A leucine on a loop of the target, 8-oxo-dGTP diphosphatase, stood out at this site, with a valine and two phenylalanines of the starting nanobody gathered around it. All structures and outcomes described here were computed with a structural model, so they are plausible but untested predictions.

Target sequence: MKKHIEVVAAVIIADQQVLCAQRSDSMSLPLLWEFPGGKVEPGESKSTALKREIKEELLCDIVVEDKITTTTYDYDFGVVHLHSYHCTLQTQAPTLTEHKAMKWLNITELQQLAWAPADISTVNMISQFY

Starting nanobody: EVQLLESGGGEVQPGGSLRLSCAASGFTLSDYVMSWYRQAPGKQREWVSTITPNGLTVYAESVKGRFTISRDNAKNTLYLQMSSLRAEDTAVYYCAKFVGFGGIDSSSGDGLYYWGQGTLVTVKP

Modelled complex:
């Protein structure tokens, strides 16, 4: 059976706006937009992984709220499960460490961005509910 | 089986134009993130442009304003319209279908792509 890989992403909402992060020129899928996050490490809960990744990438603390969706990708090397969560800011405003840019957008504006493929299902889900 | 067949390369004078084509088979091109990359002799493969399933486009700074990525869904074909060509645009151009990330480690985040065979563009000095 293929290896299963758990990845988490944060849909950070403040003042009815969603934080969107732009991949850098040096990353794969350059300049496409995404929700920040990363891989769940062994022994780590999804909530703990997401808080850790957001601290690393945005230098801020979040509260991990409800799960939005899981998107599954079946690659030759393994099956990737992307778990997207609604999150709120606990303290500081986000500061980029790796991404090229960020934007706070109203939900109706999300479709204006060129999204990475992994995040398209999450964008569609959010747009339907709000 | 996924196949990507590039064509339209050739020799051109500085300031000239070319249109590259990439005929796709084995999948519906408009369902995927599709890109153009290029590789000059002795250099690493370099990202040029990307089009998303909903038709949004992004460009490397070095080609912005001169190149246009597009597609024809009825022909299942990706295009790169190149204008105002310069000597530094000389390269083999590759059509690429994004497949996913190549590693299981989020920090390695490098993408996996299906690549075409490439088509050579030569801009004469």
């Amino acid at each position: 059976m293929k290896k299963h890989i758990e990845v988490v992403a944060a849909v950070i909402i403040a003042d009815q706006q969603v934080l969107c992060a732009q991949r850098s020129d040096s990353m794969s899928l350059p300049l496409l937009w995404e929700f920040p996050g990363g891989k769940v490490e062994p022994g780590e809960s999804k909530s703990t992984a997401l808080k850790r990744e957001i601290k690393e990438e945005l230098l801020c603390d979040i509260v991990v709220e409800d799960k939005i969706t899981t998107t599954t990708y079946d690659y030759d090397f393994g099956v990737v499960h992307l778990h997207s969560y609604h999150c709120t800011l606990q303290t500081q405003a986000p500061t980029l460490t790796e991404h090229k840019a960020m934007k706070w957008l109203n939900i109706t504006e999300l479709q204006q961005l060129a999204w990475a493929p992994a995040d398209i299902s999450t964008v569609n889900m959010i747009s339907q509910f709000y | 089986e996924v196949q990507l067949l590039e064509s339209g390369g050739g020799e051109v004078q500085p300031g000239g134009s070319l249109r590259l084509s990439c005929a796709a088979s084995g999948f519906t091109l408009s369902d995927y993130v599709m890109s153009w990359y290029r590789q000059a002799p002795g250099k690493q493969r370099e990202w040029v442009s990307t089009i998303t399933p909903n038709g949004l486009t992004v460009y490397a700074e070095s080609v912005k304003g001169r190149f246009t990525i597009s597609r024809d869904n009825a022909k299942n074909t990706l295009y790169l319209q190149m204008s105002s060509l310069r000597a530094e645009d000389t390269a083999v151009y590759y059509c690429a279908k994004f497949v996913g990330f190549g590693g299981i480690d989020s920090s390695s985040g490098d993408g996996l792509y299906y690549w075409g065979q490439g088509t050579l563009v030569t801009v004469k000095p």

Numbering is sequential along each chain and follows no antibody scheme. The leucine was target L29, and its binder partners were V33 in CDR1 and F98 and F101 in CDR3. Nearby, binder framework residue W47 covered target P30 and L31, while CDR2 lay along target L32, L113, A114 and I120.

## Round 1: I104L

I104L, in CDR3, was predicted to be tolerated, with no real change from the starting design. The isoleucine had touched target K3, I5 and F77, whereas the leucine reached only I5. A new backbone-to-backbone hydrogen bond between binder G109 and target S28 may have offset the lost packing. The starting design remained the current lead.

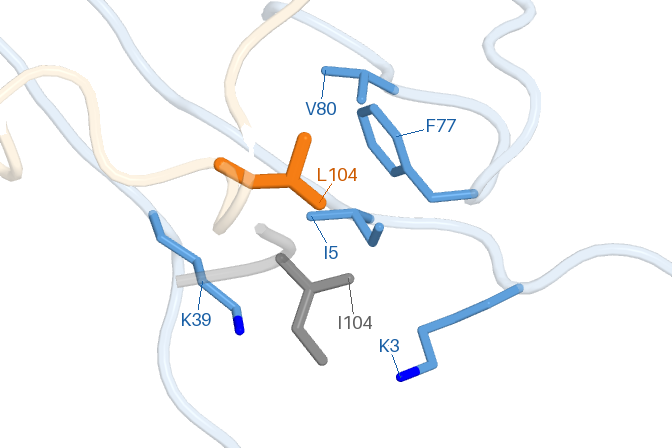
I104L beside target K3, I5 and F77, with the old side chain in gray, the new one in orange and target residues in blue. Throughout, dashed lines are the polar contacts of just the one model drawn; the text counts only contacts that most of the models share.

## Round 2: F98E

The CDR3 substitution F98E underperformed in silico and was dropped. The phenylalanine had rested against target L29 and P117, and the glutamate variant could not be placed reliably. A carboxylate is probably a poor match for two nonpolar side chains that cannot compensate its charge.

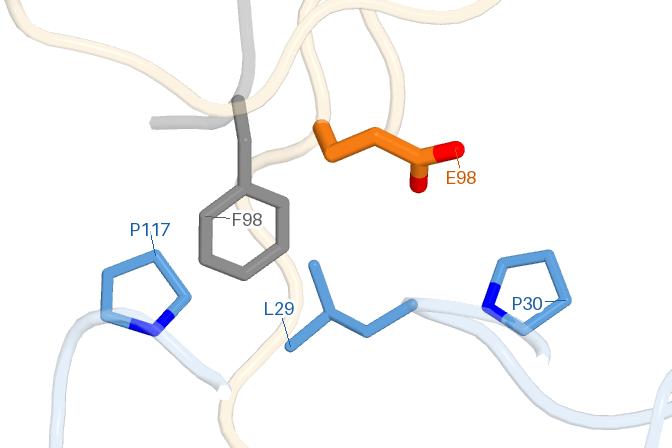
F98E with target L29, P30 and P117.

## Round 3: T52V/L56K/S108D

T52V/L56K/S108D was predicted to stabilize the complex and became the current lead. In CDR2, V52 kept the threonine's contact with target A114 and added L32, as might be expected when a methyl replaces a hydroxyl near a leucine. K56 retained target L113 and A114, and its longer chain also reached Q112. Position 108, in CDR3, had no steady partner before or after.

Binder N54 also gained hydrogen bonds to the backbone of target Q111 and L113. Against that, binder V33 lost target L32, binder F101 lost target R23, and binder Y113 lost its hydrogen bond to the target L29 backbone. Because the substitutions arrived together, none can be credited alone.

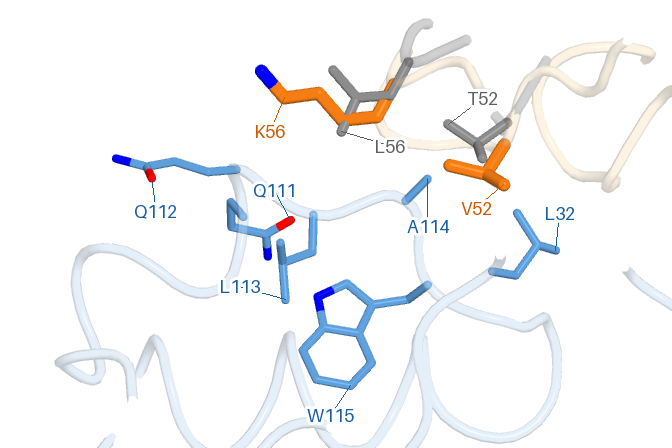
T52V and L56K with target L32, Q112, L113 and A114.

## Round 4: Y113W

With Y113W, in CDR3, the modelled interaction got stronger, and the substitution was carried forward. The tyrosine had by then only grazed target L29, while the tryptophan packed against it. The broader indole ring probably covered more of the leucine's nonpolar surface.

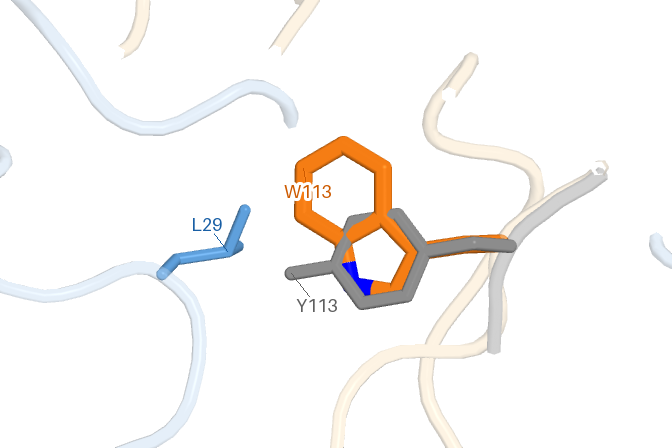
Y113W next to target L29.

## Round 5: N54F

N54F, in CDR2, was predicted to be severely damaging and was discarded. The asparagine had hydrogen-bonded to the backbone of target Q111 and L113 and to the Q111 side chain. No dependable binding geometry emerged with phenylalanine, plausibly because its ring cannot supply any of those bonds.

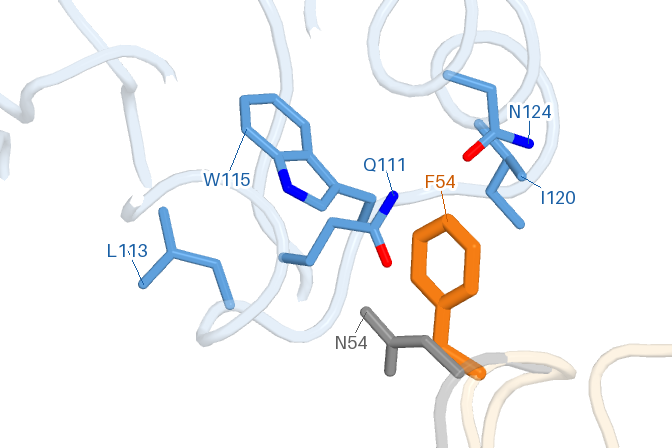
N54F with target Q111, L113, W115 and I120.

## Round 6: F98M

F98M underperformed the current lead by a wide margin in silico. Where the phenylalanine had met target L29 and P117, the methionine variant had no trustworthy placement. Methionine is nonpolar but flexible, which suggests that hydrophobicity alone was not enough and that the flat, rigid ring mattered.

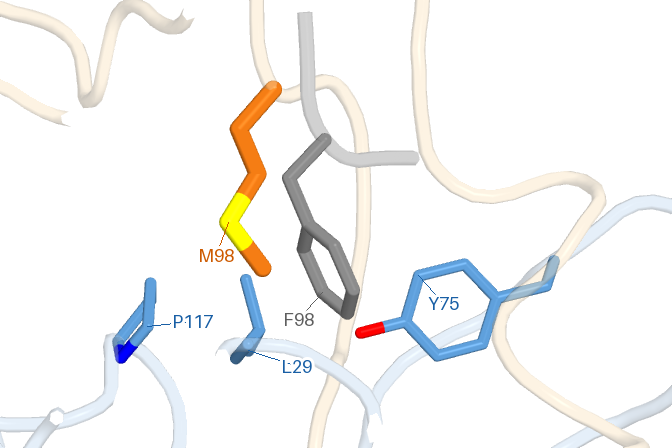
F98M with target L29, Y75 and P117.

## Round 7: N54Y

N54Y was predicted to destabilize the complex greatly and was not kept. The tyrosine hydrogen-bonded to the backbone of target L113 and W115 and lay against W115 and I120, but the asparagine's bonds to Q111 were gone. Its CDR2 neighbours also gave up contacts: V52 with target A114, P53 with target I120 and K56 with target L113. Binder F101 regained target R23. As with phenylalanine, a bulky ring seemed unable to stand in for the small amide, even when it found partners of its own.

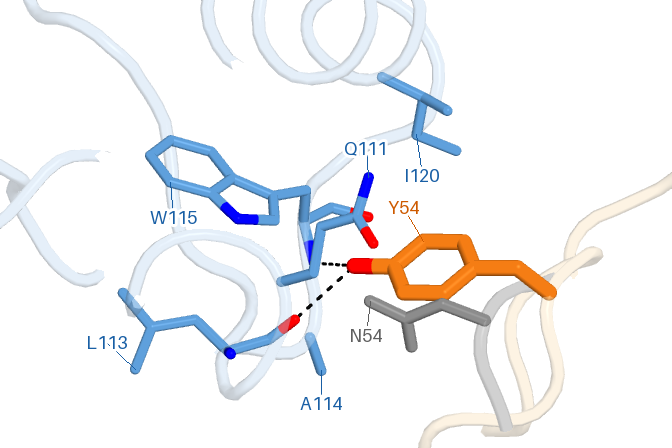
N54Y with target Q111, L113, W115 and I120.

## Round 8: F98R

F98R was expected to hurt badly, so the current lead stood. The packing against target L29 and P117 gave way to an uncertain arrangement. Together with the glutamate result, this suggested that the nonpolar patch disfavored a charge of either sign.

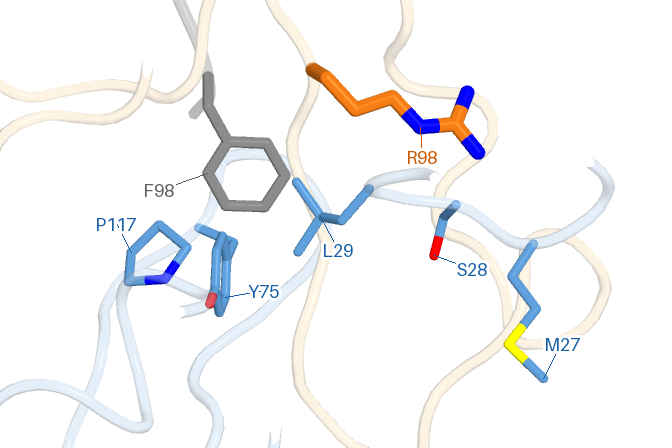
F98R with target S28, L29, Y75 and P117.

## Round 9: V58Y

The modelled interaction got much weaker with V58Y, in CDR2, and the substitution was dropped. The valine had sat against target L31. The tyrosine variant could not be positioned with confidence, so crowding by the larger ring is only a possible explanation.

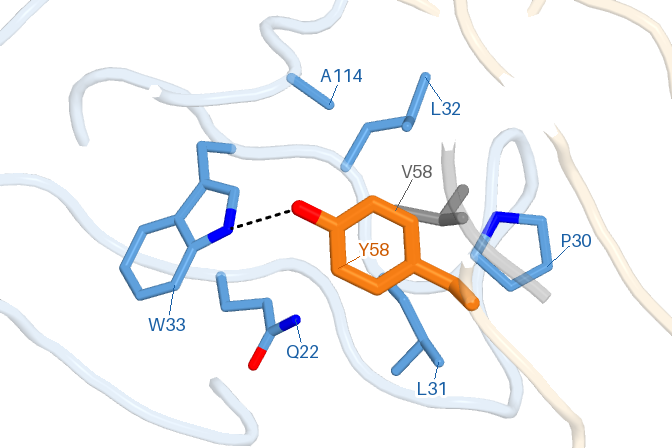
V58Y with target P30, L31 and L32.

## Round 10: S106T

S106T, in CDR3, left the modelled interaction essentially unchanged and was not adopted. The serine had only brushed target R23, whereas the threonine hydrogen-bonded to it through its own backbone. That extra bond brought no evident benefit, and the contacts do not show why.

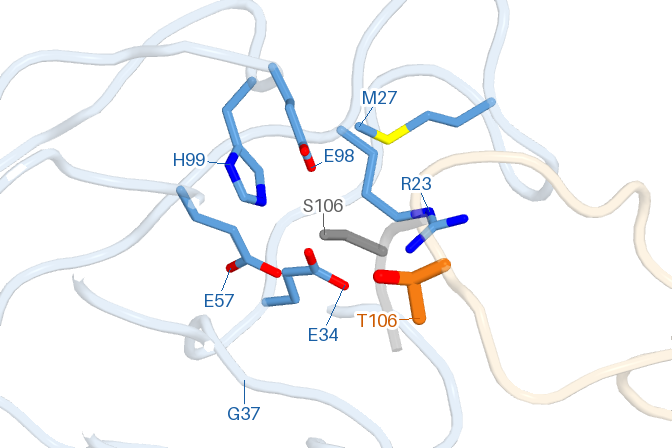
S106T with target R23, M27 and E34.

## Round 11: F98Y

F98Y was predicted to be highly advantageous and gave the new current lead. The tyrosine lay against target L29 and P117 just as the phenylalanine had, but the nanobody shifted on the target. The backbone of binder G100 gained a hydrogen bond to target Y75, and binder F101 left L29 and picked up target V7 and Y73.

The added hydroxyl had no identified hydrogen-bond partner on the target. The benefit therefore seems to have been indirect, with the ring preserving the original packing while neighbouring CDR3 residues settled into a better fit.

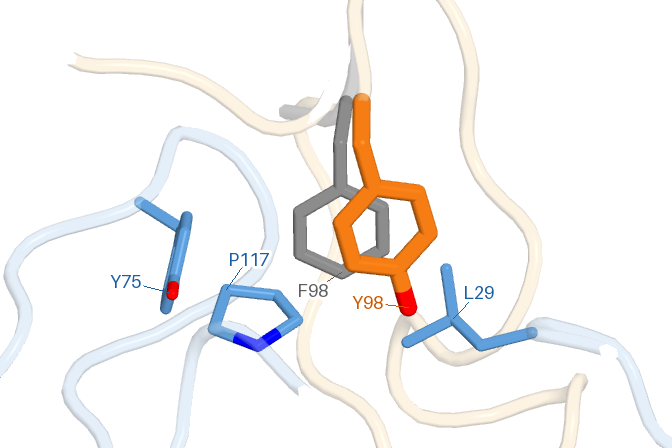
F98Y with target L29, Y75 and P117.

## Round 12: Y98V

Y98V underperformed the current lead in silico and was set aside. The valine kept target L29 but lost P117, probably being too short to span both as a ring did. Binder G100 and D110 lost their hydrogen bonds to target Y75 and S28 respectively, and binder D108 came away from target I5. New contacts of binder V99 with target Y75 and binder I104 with target V7 did not make up the difference.

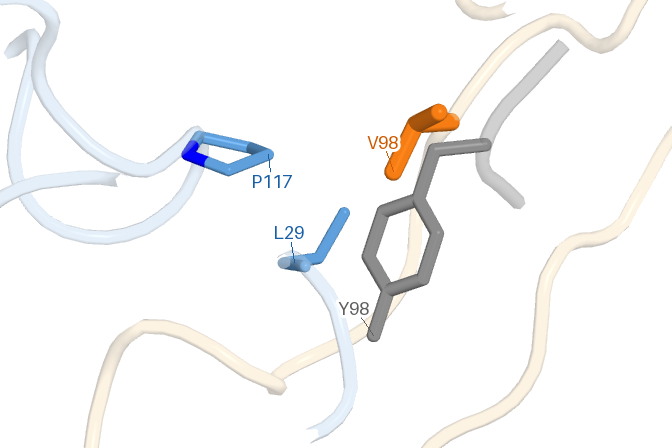
Y98V with target L29 and P117.

## Round 13: V33L

V33L, in CDR1, was predicted to destabilize the complex strongly and was rejected. The leucine kept the valine's contact with target P117 and added L29, while binder I104 gained target V7 and L82. However, binder T50 lost target L32, and binder N54 lost its bonds to the target Q111 side chain and L113 backbone. The extra bulk may have pushed CDR2 out of position.

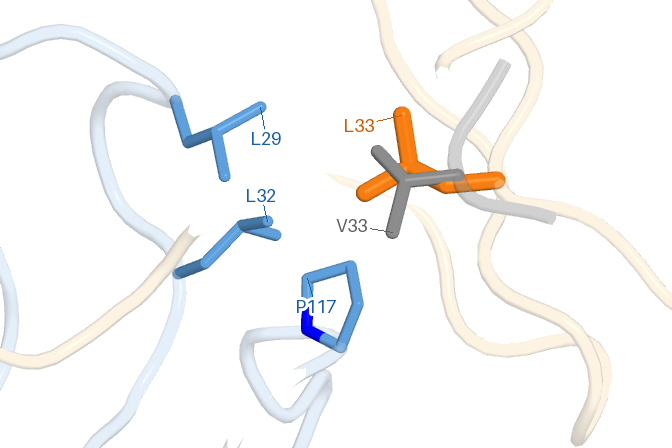
V33L with target L29, L32 and P117.

## Round 14: V33I/I104T/G109R

V33I/I104T/G109R made the modelled interaction far weaker and was not retained. In the current lead, V33 had touched target P117, I104 had lain against target I5 and K39, and G109 had skimmed target F77. The variant yielded no reliable structure of the complex. Added bulk at 33 would echo V33L, but a more polar residue at 104 or a large charged one at 109 could equally have been responsible.

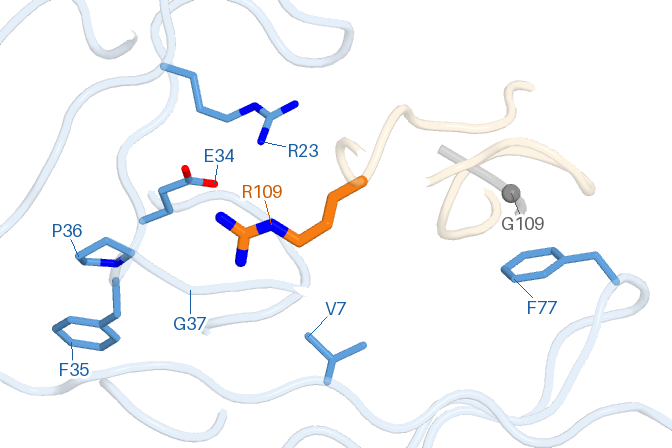
G109R, with the variant laid onto the earlier design's pose, near target R23, E34 and F77.

## Round 15: Y98D

Y98D was predicted to be very damaging, and the tyrosine stayed. The ring had bridged target L29 and P117, whereas the aspartate variant found no well-defined placement. Short and charged, aspartate probably offered neither the reach nor the nonpolar face that this patch favored.

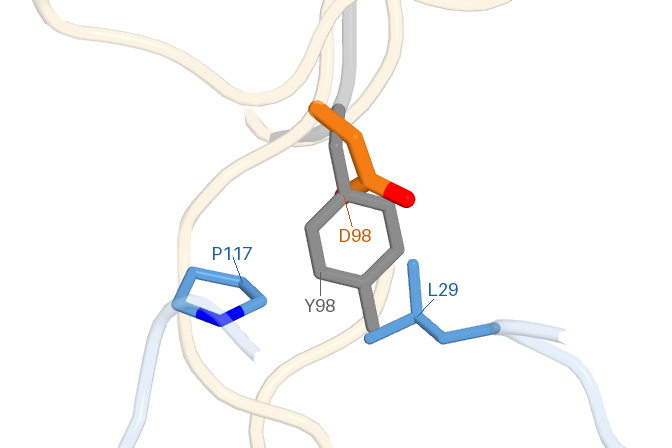
Y98D, laid onto the earlier design's pose, with target L29 and P117.

## Round 16: V52T/D108S/G109N

V52T/D108S/G109N underperformed heavily in silico and was discarded. T52 kept target L32 but lost A114, and binder N54 lost its hydrogen bonds to target Q111 and L113. D108, which had no steady partner when introduced, had since come to form salt bridges with target K3 and K39 and to touch I5. The serine made only glancing contact with K39.

N109 met target F77 more fully than the glycine had, and binder I104 gained target V7. A loosened CDR2 and the lost charge pairing are both plausible causes, and this round could not separate them.

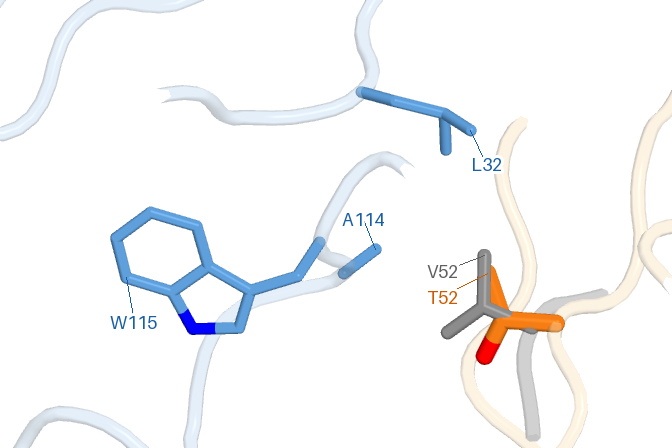
V52T with target L32, A114 and W115.

## Round 17: V58F

V58F was expected to hurt severely and was dropped. The valine had nestled against target L31 and L32, while the placement of the phenylalanine variant was uncertain. Since tyrosine had fared similarly, the likely problem was the size of the ring, with or without a hydroxyl.

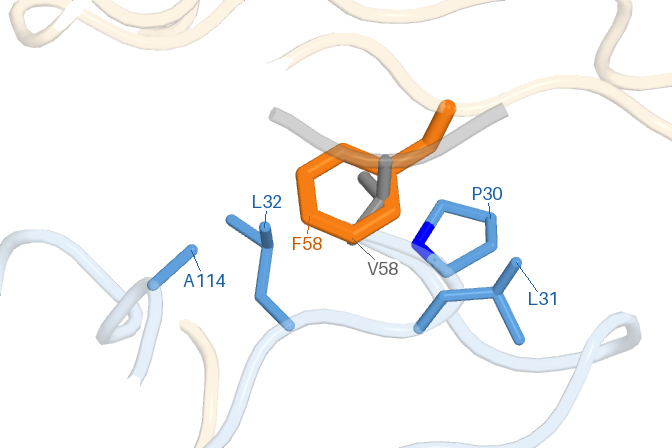
V58F with target P30, L31, L32 and A114.

## The final design

The best design was the lead from round 11, which carried T52V/L56K/F98Y/S108D/Y113W. It far outperformed the starting nanobody in silico, and its interface was predicted with confidence.

Final nanobody: EVQLLESGGGEVQPGGSLRLSCAASGFTLSDYVMSWYRQAPGKQREWVSTIVPNGKTVYAESVKGRFTISRDNAKNTLYLQMSSLRAEDTAVYYCAKYVGFGGIDSSDGDGLWYWGQGTLVTVKP

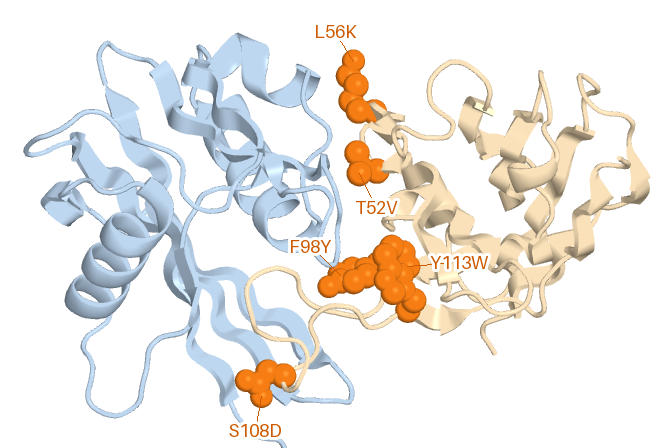
The whole final complex, with the target in pale blue, the binder in pale orange and the side chains that differ from the start as orange spheres.

## What the predictions favored

The clearest preference was for an aromatic ring at binder position 98, spanning target L29 and P117, with tyrosine well ahead of phenylalanine. Tryptophan at binder position 113 added packing against L29. In CDR2, the predictions favored asparagine at 54, bonded to target Q111 and L113, and compact valine at 58 against target L31 and L32. Binder V52 and K56 lay beside target A114, although they were only shown to help as a group with D108.

The rest of the modelled interface paired nonpolar with nonpolar and acid with base. Binder W47 covered target P30 and L31, and binder F101 sat among target V7, Y73, Y75, V80, L82 and A118. Binder D105, D108 and D110 formed salt bridges with the target's basic residues K3, K39 and R23. None of these binder positions was tested alone.

The predictions argued against charged or aliphatic residues at binder position 98, aromatic rings at 54 or 58, and leucine in place of valine at 33. They also disfavored variants that gained packing elsewhere while giving up the hydrogen bonds of binder N54.